Scientist: The target is a TfoX N-terminal domain-containing protein from Alphaproteobacteria: MDDAAIQDLFEGIGQVRTRRMFSGCGVFVGDACFALALRGELYLKVDAASEALFRAAGSTPFTYSRQGREVSLAFWRLPDEALDEPDAAARWGRIALDAARRAKAAKHKPARRPAGRVSAGRASRR

The starting nanobody, numbered sequentially along its chain, is: QVQLQESGGGLVQAGGSLRLSCAASGQGLDDYNVGWFRQAPGKEREFVALIIWFADEINYADSVQGRFTISRDNAETTVYLQMNSLKPEDTAVYYCAAIPVDKDFGASDVAYWGQGTQVTVSS

Predicted structure:
Amino acid sequence: MDDAAIQDLFEGIGQVRTRRMFSGCGVFVGDACFALALRGELYLKVDAASEALFRAAGSTPFTYSRQGREVSLAFWRLPDEALDEPDAAARWGRIALDAARRAKAAKHKPARRPAGRVSAGRASRR
Amino acid sequence: QVQLQESGGGLVQAGGSLRLSCAASGQGLDDYNVGWFRQAPGKEREFVALIIWFADEINYADSVQGRFTISRDNAETTVYLQMNSLKPEDTAVYYCAAIPVDKDFGASDVAYWGQGTQVTVSS
Repeated sequence: MDDAAIQDLFEGIGQVRTRRMFSGCGVFVGDACFALALRGELYLKVDAASEALFRAAGSTPFTYSRQGREVSLAFWRLPDEALDEPDAAARWGRIALDAARRAKAAKHKPARRPAGRVSAGRASRR
Repeated sequence: QVQLQESGGGLVQAGGSLRLSCAASGQGLDDYNVGWFRQAPGKEREFVALIIWFADEINYADSVQGRFTISRDNAETTVYLQMNSLKPEDTAVYYCAAIPVDKDFGASDVAYWGQGTQVTVSS
């Protein structure tokens, strides 16, 4: 799937960008990779919070071999309804983006909070 | 067609370091994992290192674990192998290899090979 087709598919999410590199084409909002294009198919980020929705839609994970075992990736095939319906593509894309943001937060601790701020609740700086 | 070009090989003393680069070009690079194999004289090509960004995984052969580091340049289609604490047994031709993303990483799984770059570690 080419870059223009991916951007058209997800236009309902806002500004997505594609990045082709080894081991796939990543689809991003900001720094969050919410989809992969692999072998001509599109796969959406899935986590424990969204897996049941993808299963109910008949989606399956991308799989590959590692040291003689089959491994399933946390990216599942785009549900078929999203191909014909821009609103469906946006809905599934947002589910995937939320999963990608949860995964990114869990992997990378947020930058330390601004020093010297009096915390009466919440505040941010720099 | 994928084309792979290695560089950075040479002669180095035991305990030294070298950094190899693999520049990739062609169509469909995103359908491949790219990594490193090596072939010592009289031996078969053996797996060295592979990086799989979509799985956030890096794989090394046991013989190089802790000494070699594979990395990639996300802005360019380049994969690197930093080789530290080199030993005479690391002497080999090092090959960049492109493996389909759904395959394992044996030599028979490789779809495209680079031309190779010689690394010679003197005692």

Colleague: All structures and binding outcomes here are computed predictions, not experimental measurements.

Scientist: The first design is Ile52Thr/Trp53Arg/Asp102Leu. In the binder's CDR2, Ile52 grazes target Ser23, while Trp53 lies against Met21, Ser23, Gly26, Cys33 and Leu36. In CDR3, Asp102 forms a salt bridge with target Arg39. What happens?

Colleague: The calculation strongly disfavors it and finds no reliable binding arrangement. Putting a charge on that largely nonpolar patch may be costly, though the other mutations could contribute.

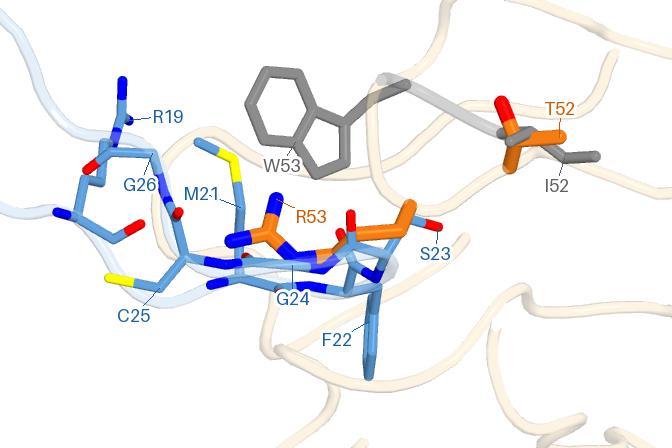
Trp53Arg and Ile52Thr near target Met21, Phe22 and Ser23, with old side chains gray, new ones orange and target residues blue. Each close-up shows one of several predicted models, with close polar atoms joined by dashes; the text follows the consensus of the predictions, so the two can differ.

Scientist: Back at the start, what about Ile51Val/Val101Leu? Ile51 brushes target Ser23, and Val101 rests against Ser23 and Arg39.

Colleague: It is a far poorer predicted binder, with no dependable placement. Both mutations are conservative, but leucine might crowd the space valine occupies.

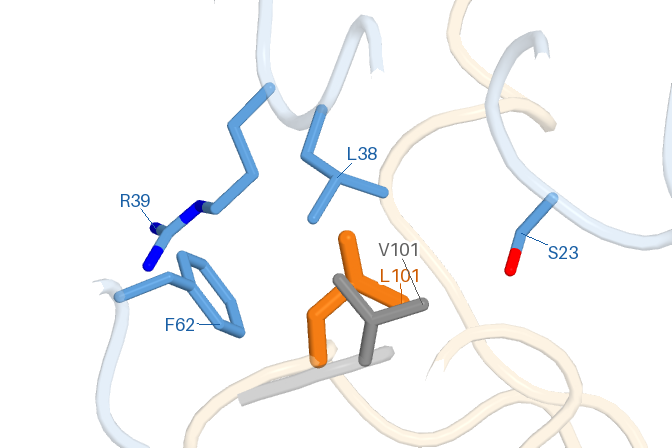
Val101Leu beside target Ser23, Leu38 and Arg39.

Scientist: Next is Tyr32Trp/Val34Leu/Phe54Tyr. In CDR1, Tyr32 shares a backbone hydrogen bond with target Ser23, and Val34 touches Phe22. Binder Phe54 sits among target Ser23, Leu36, Phe62, Tyr64 and Leu73.

Colleague: The predicted effect is strongly negative, and the complex is uncertain. Each side chain grows, so crowding is plausible, as is an unsatisfied hydroxyl in greasy surroundings.

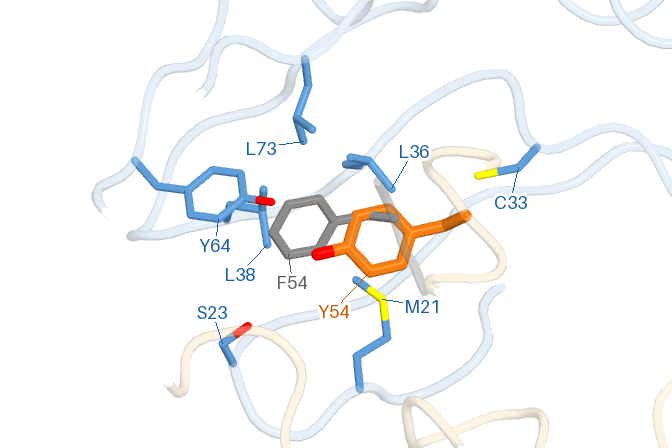
Phe54Tyr among target Leu36, Tyr64 and Leu73.

Scientist: And Tyr32Arg/Ala55Leu? Tyr32 has that backbone bond, and Ala55 only skims target Tyr64 and Leu73.

Colleague: That is far inferior by the score, with no trustworthy docking. Leucine may not fit there, or tyrosine may support CDR1's shape.

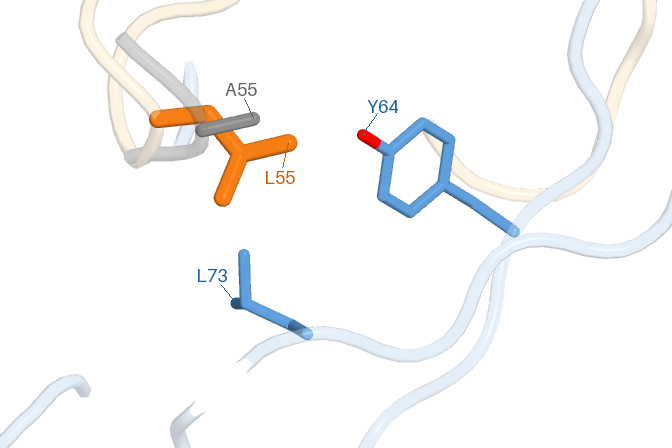
Ala55Leu near target Tyr64 and Leu73.

Scientist: What of Val34Met/Val101Asp/Asp104Thr? The valines meet target Phe22 and the Ser23 and Arg39 pair, respectively. Asp104 runs along target Ser65 to Gln67, hydrogen bonding to the backbone of Gln67 and Gly68.

Colleague: It is predicted to be very harmful, leaving the binder's position unclear. Aspartate readily accepts hydrogen bonds from backbone amides, and threonine may not reproduce them, though neither valine mutation can be excused.

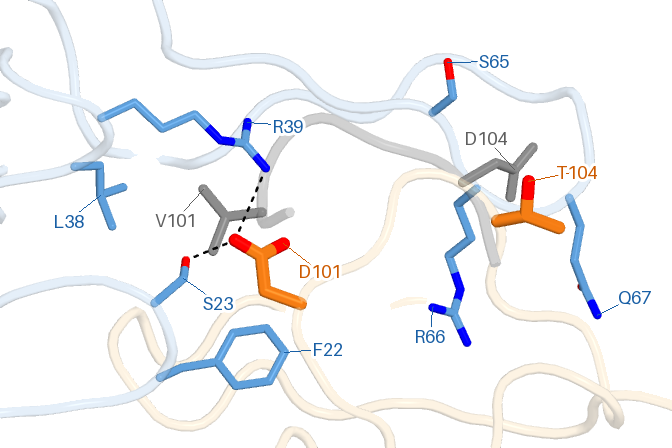
Asp104Thr and Val101Asp with target Ser23, Arg39 and Ser65 to Gln67.

Scientist: Then Leu29Glu/Ile52Trp/Asp102Asn. Leu29 touches target Phe22, Ile52 grazes Ser23, and Asp102 has its Arg39 salt bridge and a backbone bond to Ser65.

Colleague: The calculation strongly favors it, and it becomes the working design, carrying all three mutations. The binder shifts, and Trp52 spreads across target Ser23, Leu38, Phe62, Tyr64 and Leu73. Glu29 meets Met21 and Phe22, while Asn102 touches Arg39 without the salt bridge. A large ring covering a hydrophobic patch that isoleucine missed is the likeliest explanation, although no mutation is isolated.

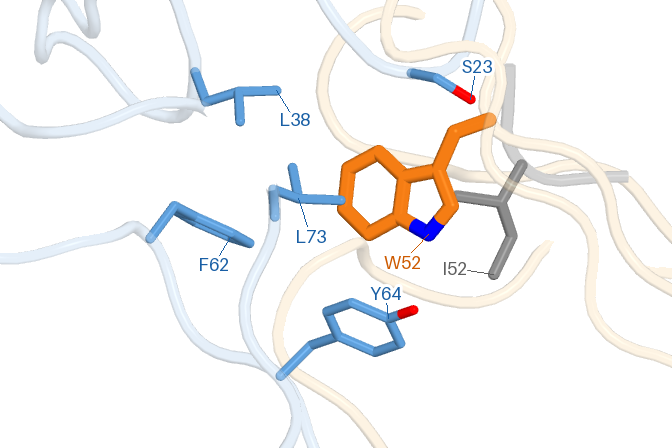
Ile52Trp with target Leu38, Phe62, Tyr64 and Leu73.

Scientist: From there, how about Glu29Val/Asn59Ile? Glu29 lies against target Met21 and Phe22, and Asn59 hydrogen bonds to Arg66.

Colleague: Predicted binding is far poorer, and no convincing complex emerges. Isoleucine's side chain cannot hydrogen bond to arginine, which may be part of the cost.

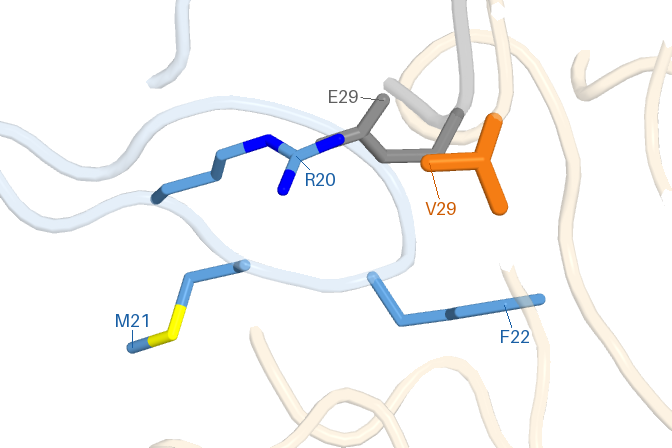
Glu29Val near target Arg20, Met21 and Phe22.

Scientist: And Glu29Arg/Asp56Asn/Asp104Ile? Besides Glu29's contacts, Asp56 pairs with Lys107 on a target helix, and Asp104 bonds to target Ser65 and the Gln67 and Gly68 backbone.

Colleague: By the score it is much inferior, with its placement unresolved. Both aspartates lose their charge, and isoleucine offers no side-chain hydrogen bonds, so weakened polar anchoring seems plausible.

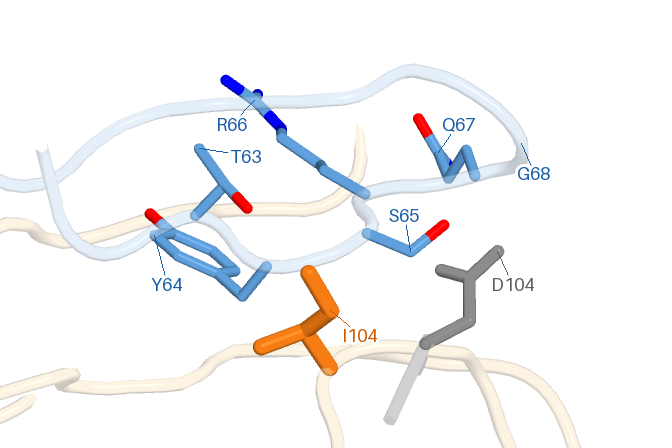
Asp104Ile along target Ser65, Arg66, Gln67 and Gly68.

Scientist: What about Glu29Leu/Glu57Ile/Lys103Asp? Glu29 still meets target Met21 and Phe22, Glu57 touches Leu73, and Lys103 brushes Ser65.

Colleague: The calculation heavily disfavors it and cannot place it reliably. Leucine is the starting residue at 29, so suspicion falls more on the others, but the contacts don't settle it.

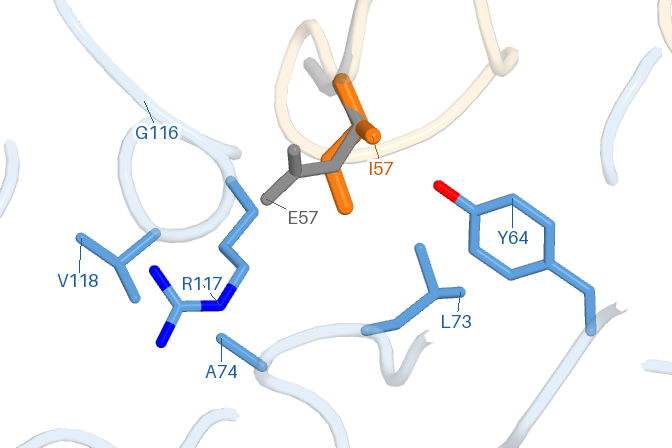
Glu57Ile near target Tyr64 and Leu73.

Scientist: Next, Ile51Arg/Lys103Thr. These binder residues only skim target Ser23 and Ser65, respectively.

Colleague: The predicted effect is strongly negative, without a credible pose. Such light contacts don't explain it. Position 51 usually faces into a nanobody's fold, where arginine could be disruptive.

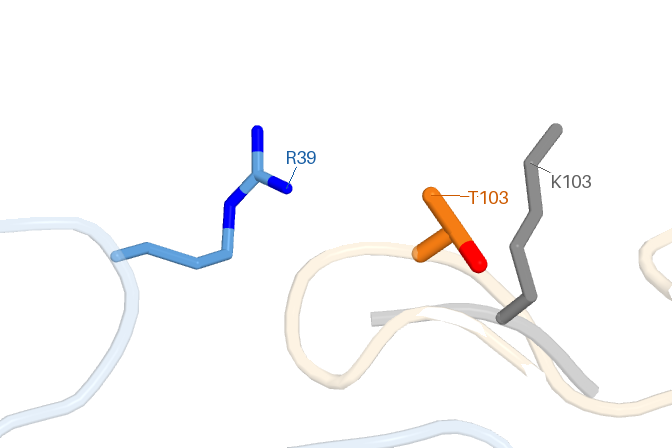
Lys103Thr near target Arg39.

Scientist: And Tyr32Lys/Ile51Leu, at the two residues that meet target Ser23 through a backbone bond and a glancing touch?

Colleague: It is a much poorer predicted binder. Lys32 makes backbone bonds to target Phe22 and Ser23, while Leu51 has no persistent contact. However, binder Glu29 leaves Met21 and Phe22, and Asp30 loses its backbone bond to Met21. CDR1 may be sitting less well without the tyrosine ring.

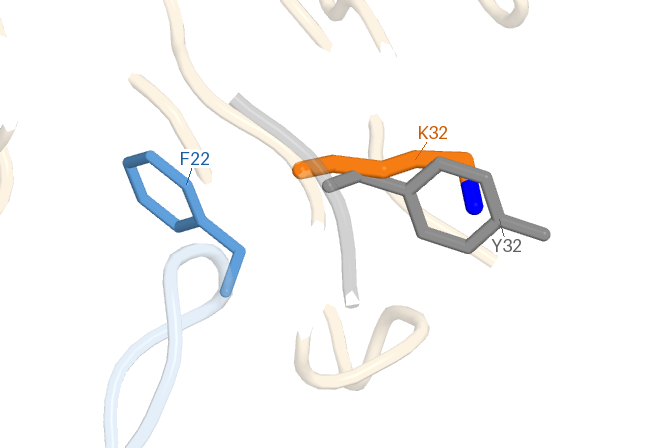
Tyr32Lys beside target Phe22.

Scientist: How about Tyr32Asn/Asp56Ser? Tyr32 bonds to target Ser23's backbone, and Asp56 pairs with Lys107.

Colleague: It is predicted to be very harmful, with no firm docking. Serine cannot make the salt bridge, and tyrosine's possible support of CDR1 goes too. Either loss could matter.

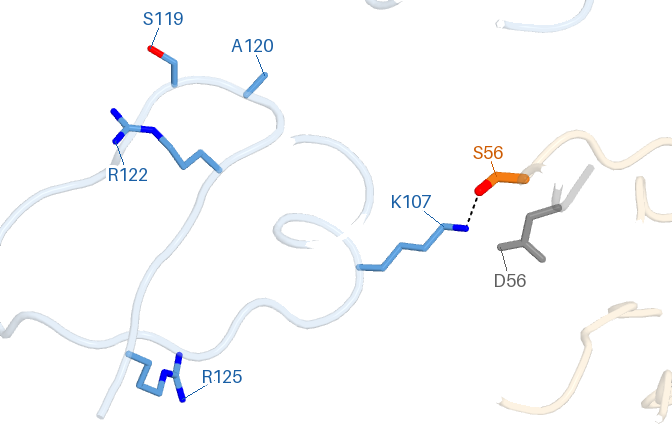
Asp56Ser near target Lys107, Arg122 and Arg125.

Scientist: Then Asp30Gln/Phe105Ile. Asp30 has a salt bridge to target Arg20 and backbone bonds to Met21 and Gly24. Phe105 rests on target Tyr64 and Arg66.

Colleague: That one is far inferior by the score. The binder shifts, Gln30 merely brushes target Phe22, and Ile105 lies against Arg66 and Gln67. Losing the charge pair and backbone bonds together probably loosens CDR1, though isoleucine may share the blame.

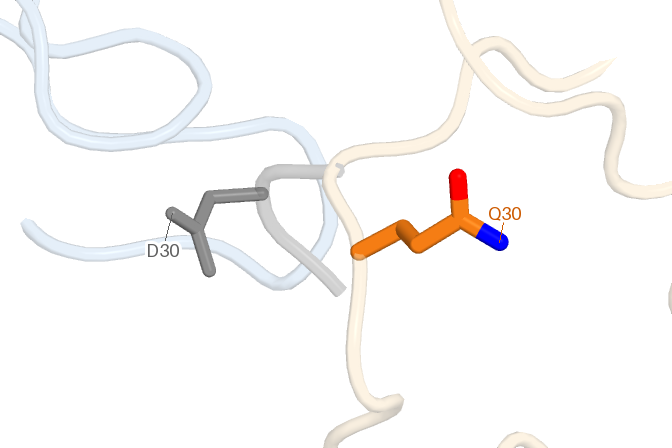
Asp30Gln, with the earlier binder overlaid on the new pose and no target residue close enough to draw.

Scientist: And Glu29Val/Asn33Gly? Glu29 touches target Met21 and Phe22, and Asn33 hydrogen bonds to Ser23.

Colleague: The calculation strongly disfavors it, and the arrangement is uncertain. Glycine removes a polar side chain and adds flexibility, but both designs containing Val29 fare badly, so the cause is ambiguous.

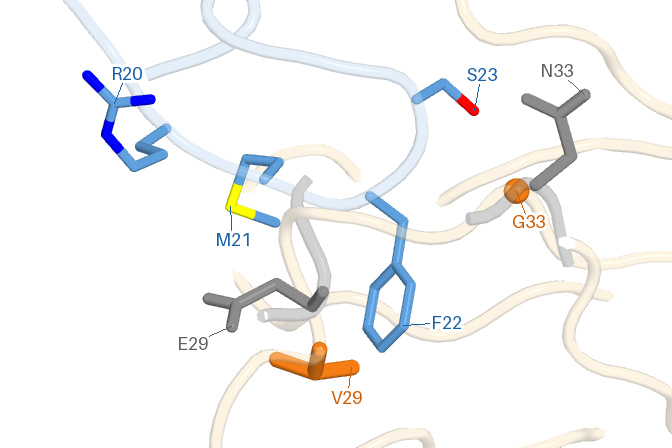
Glu29Val and Asn33Gly near target Met21, Phe22 and Ser23.

Scientist: What about Glu57Val/Asn102Gln/Asp104Ala? Glu57 touches target Leu73, Asn102 touches Arg39, and Asp104 bonds to Ser65, Gln67 and Gly68.

Colleague: Predicted binding is much poorer, with no settled complex. Alanine gives up the carboxylate that seems suited to this target loop, although the other mutations may also count.

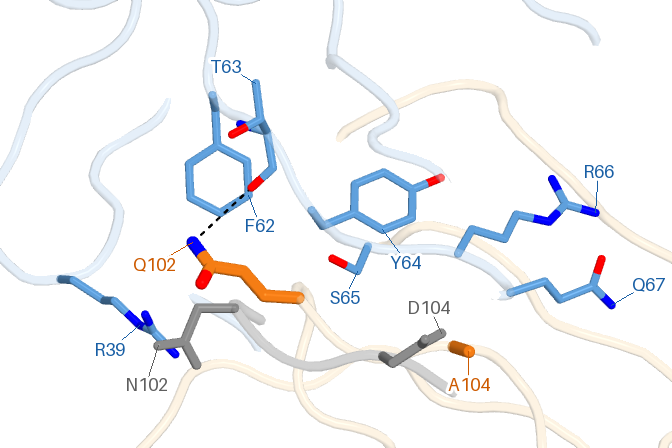
Asp104Ala and Asn102Gln with target Arg39 and Ser65 to Gln67.

Scientist: Next is Glu29Lys/Ile51Asn. Glu29 lies against target Met21 and Phe22, and Ile51 grazes Ser23.

Colleague: The predicted effect is positive, and this becomes the working design. Lys29 only brushes target Ser23, and Asn51 has no lasting contact, so their own contacts don't explain it. The binder shifts: Asp31 gains a bond to target Arg39's backbone, and Trp52 gains one to Ser23's while leaving Leu38. The benefit may be indirect, through how the loops sit.

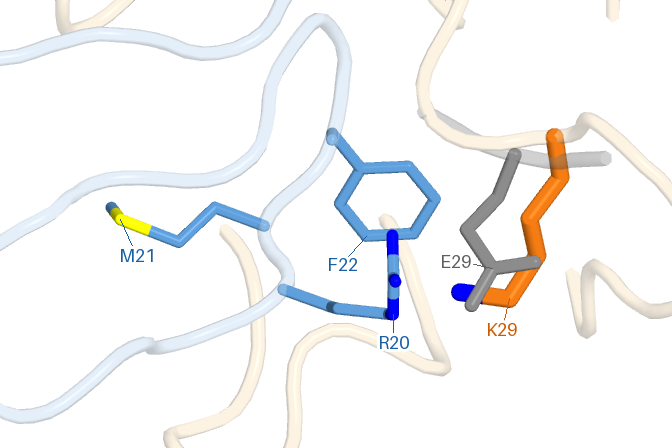
Glu29Lys near target Arg20, Met21 and Phe22.

Scientist: On that background, what of Val101Thr/Phe105Leu? Val101 meets target Ser23, Leu38 and Arg39, and Phe105 rests on Arg66 and Gln67.

Colleague: The pair is predicted to be harmless but no real help, so the working design stays. Thr101 keeps target Ser23 and Leu38, and Leu105 keeps Arg66. Threonine is shaped much like valine and leucine remains hydrophobic, which probably preserves enough of the fit.

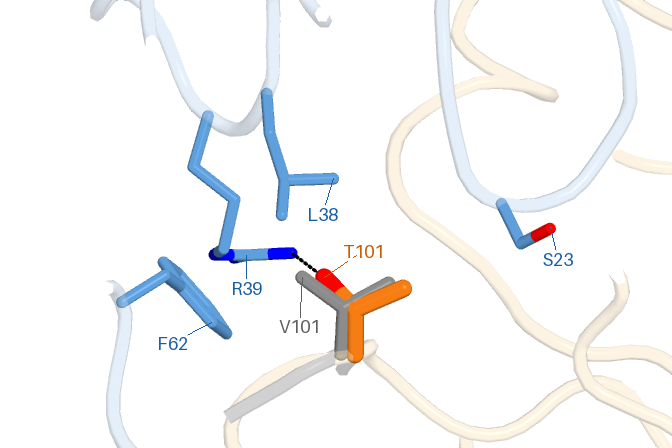
Val101Thr beside target Ser23, Leu38 and Arg39.

Scientist: And Val101Thr/Asp104Asn/Phe105Thr? Val101 and Phe105 have those same contacts, and Asp104 touches target Ser65 and Arg66 while bonding to the Gln67 and Gly68 backbone.

Colleague: It is far inferior by the score. The binder shifts, and Asn104 bonds to target Ser65's backbone instead of that loop. Thr105 moves to Tyr64 and Ser65, while Thr101 still meets Ser23 and Leu38. Since Thr101 is tolerated in the previous design, the mutations at 104 and 105 are the likelier cause.

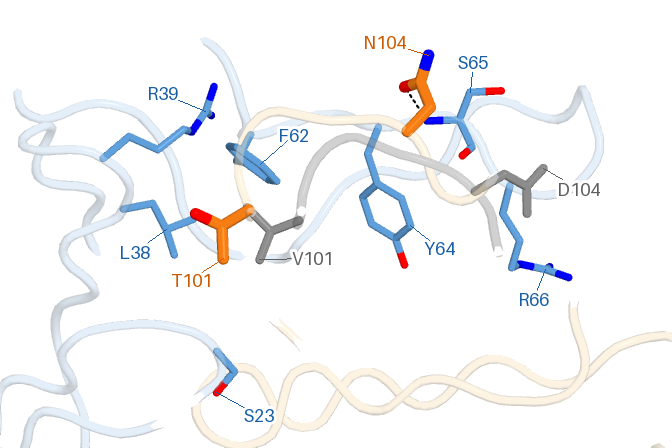
Val101Thr and Asp104Asn with target Ser23, Leu38, Ser65 and Arg66.

Scientist: Which design is best overall?

Colleague: The one carrying Leu29Lys/Ile51Asn/Ile52Trp/Asp102Asn relative to the start. It is a far better predicted binder, with a confidently modelled interface: QVQLQESGGGLVQAGGSLRLSCAASGQGKDDYNVGWFRQAPGKEREFVALNWWFADEINYADSVQGRFTISRDNAETTVYLQMNSLKPEDTAVYYCAAIPVNKDFGASDVAYWGQGTQVTVSS

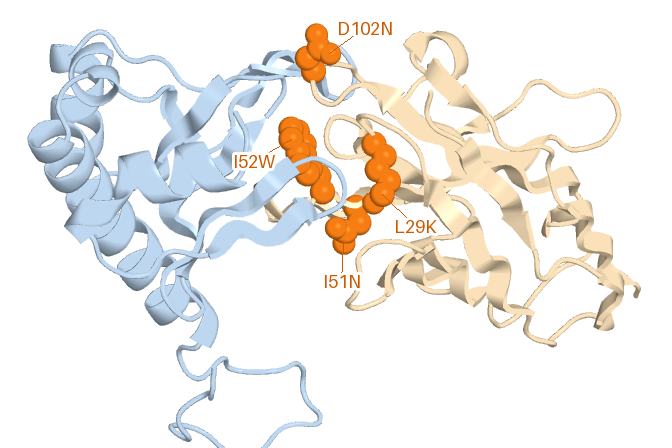
The final complex, with the target pale blue, the binder pale orange and side chains differing from the start as orange spheres.

Scientist: So what does this target want from a binder?

Colleague: The predictions favor an aromatic CDR2. Binder Trp52 covers target Phe62, Tyr64 and Leu73, Trp53 meets Met21, Phe28 and Cys33, and Phe54 reaches Leu36 and Phe75. Target Phe22 nestles against the binder's Ala24, Val34 and Val79, while Ser23 takes hydrogen bonds from Tyr32's backbone, Asn33 and Trp52.

Around that core, they favor acidic side chains: binder Asp30 for target Arg20, Asp56 for Lys107, Glu57 for Arg66, and Asp104 for the Gln67 and Gly68 backbone. Position 101 appears to suit a small branched residue, and 105 phenylalanine or leucine. Position 102 can do without its charge.

They argue against removing those acids, replacing Tyr32, or adding charged or polar groups at 53 and 54. Every design combines mutations, so these preferences remain inferences.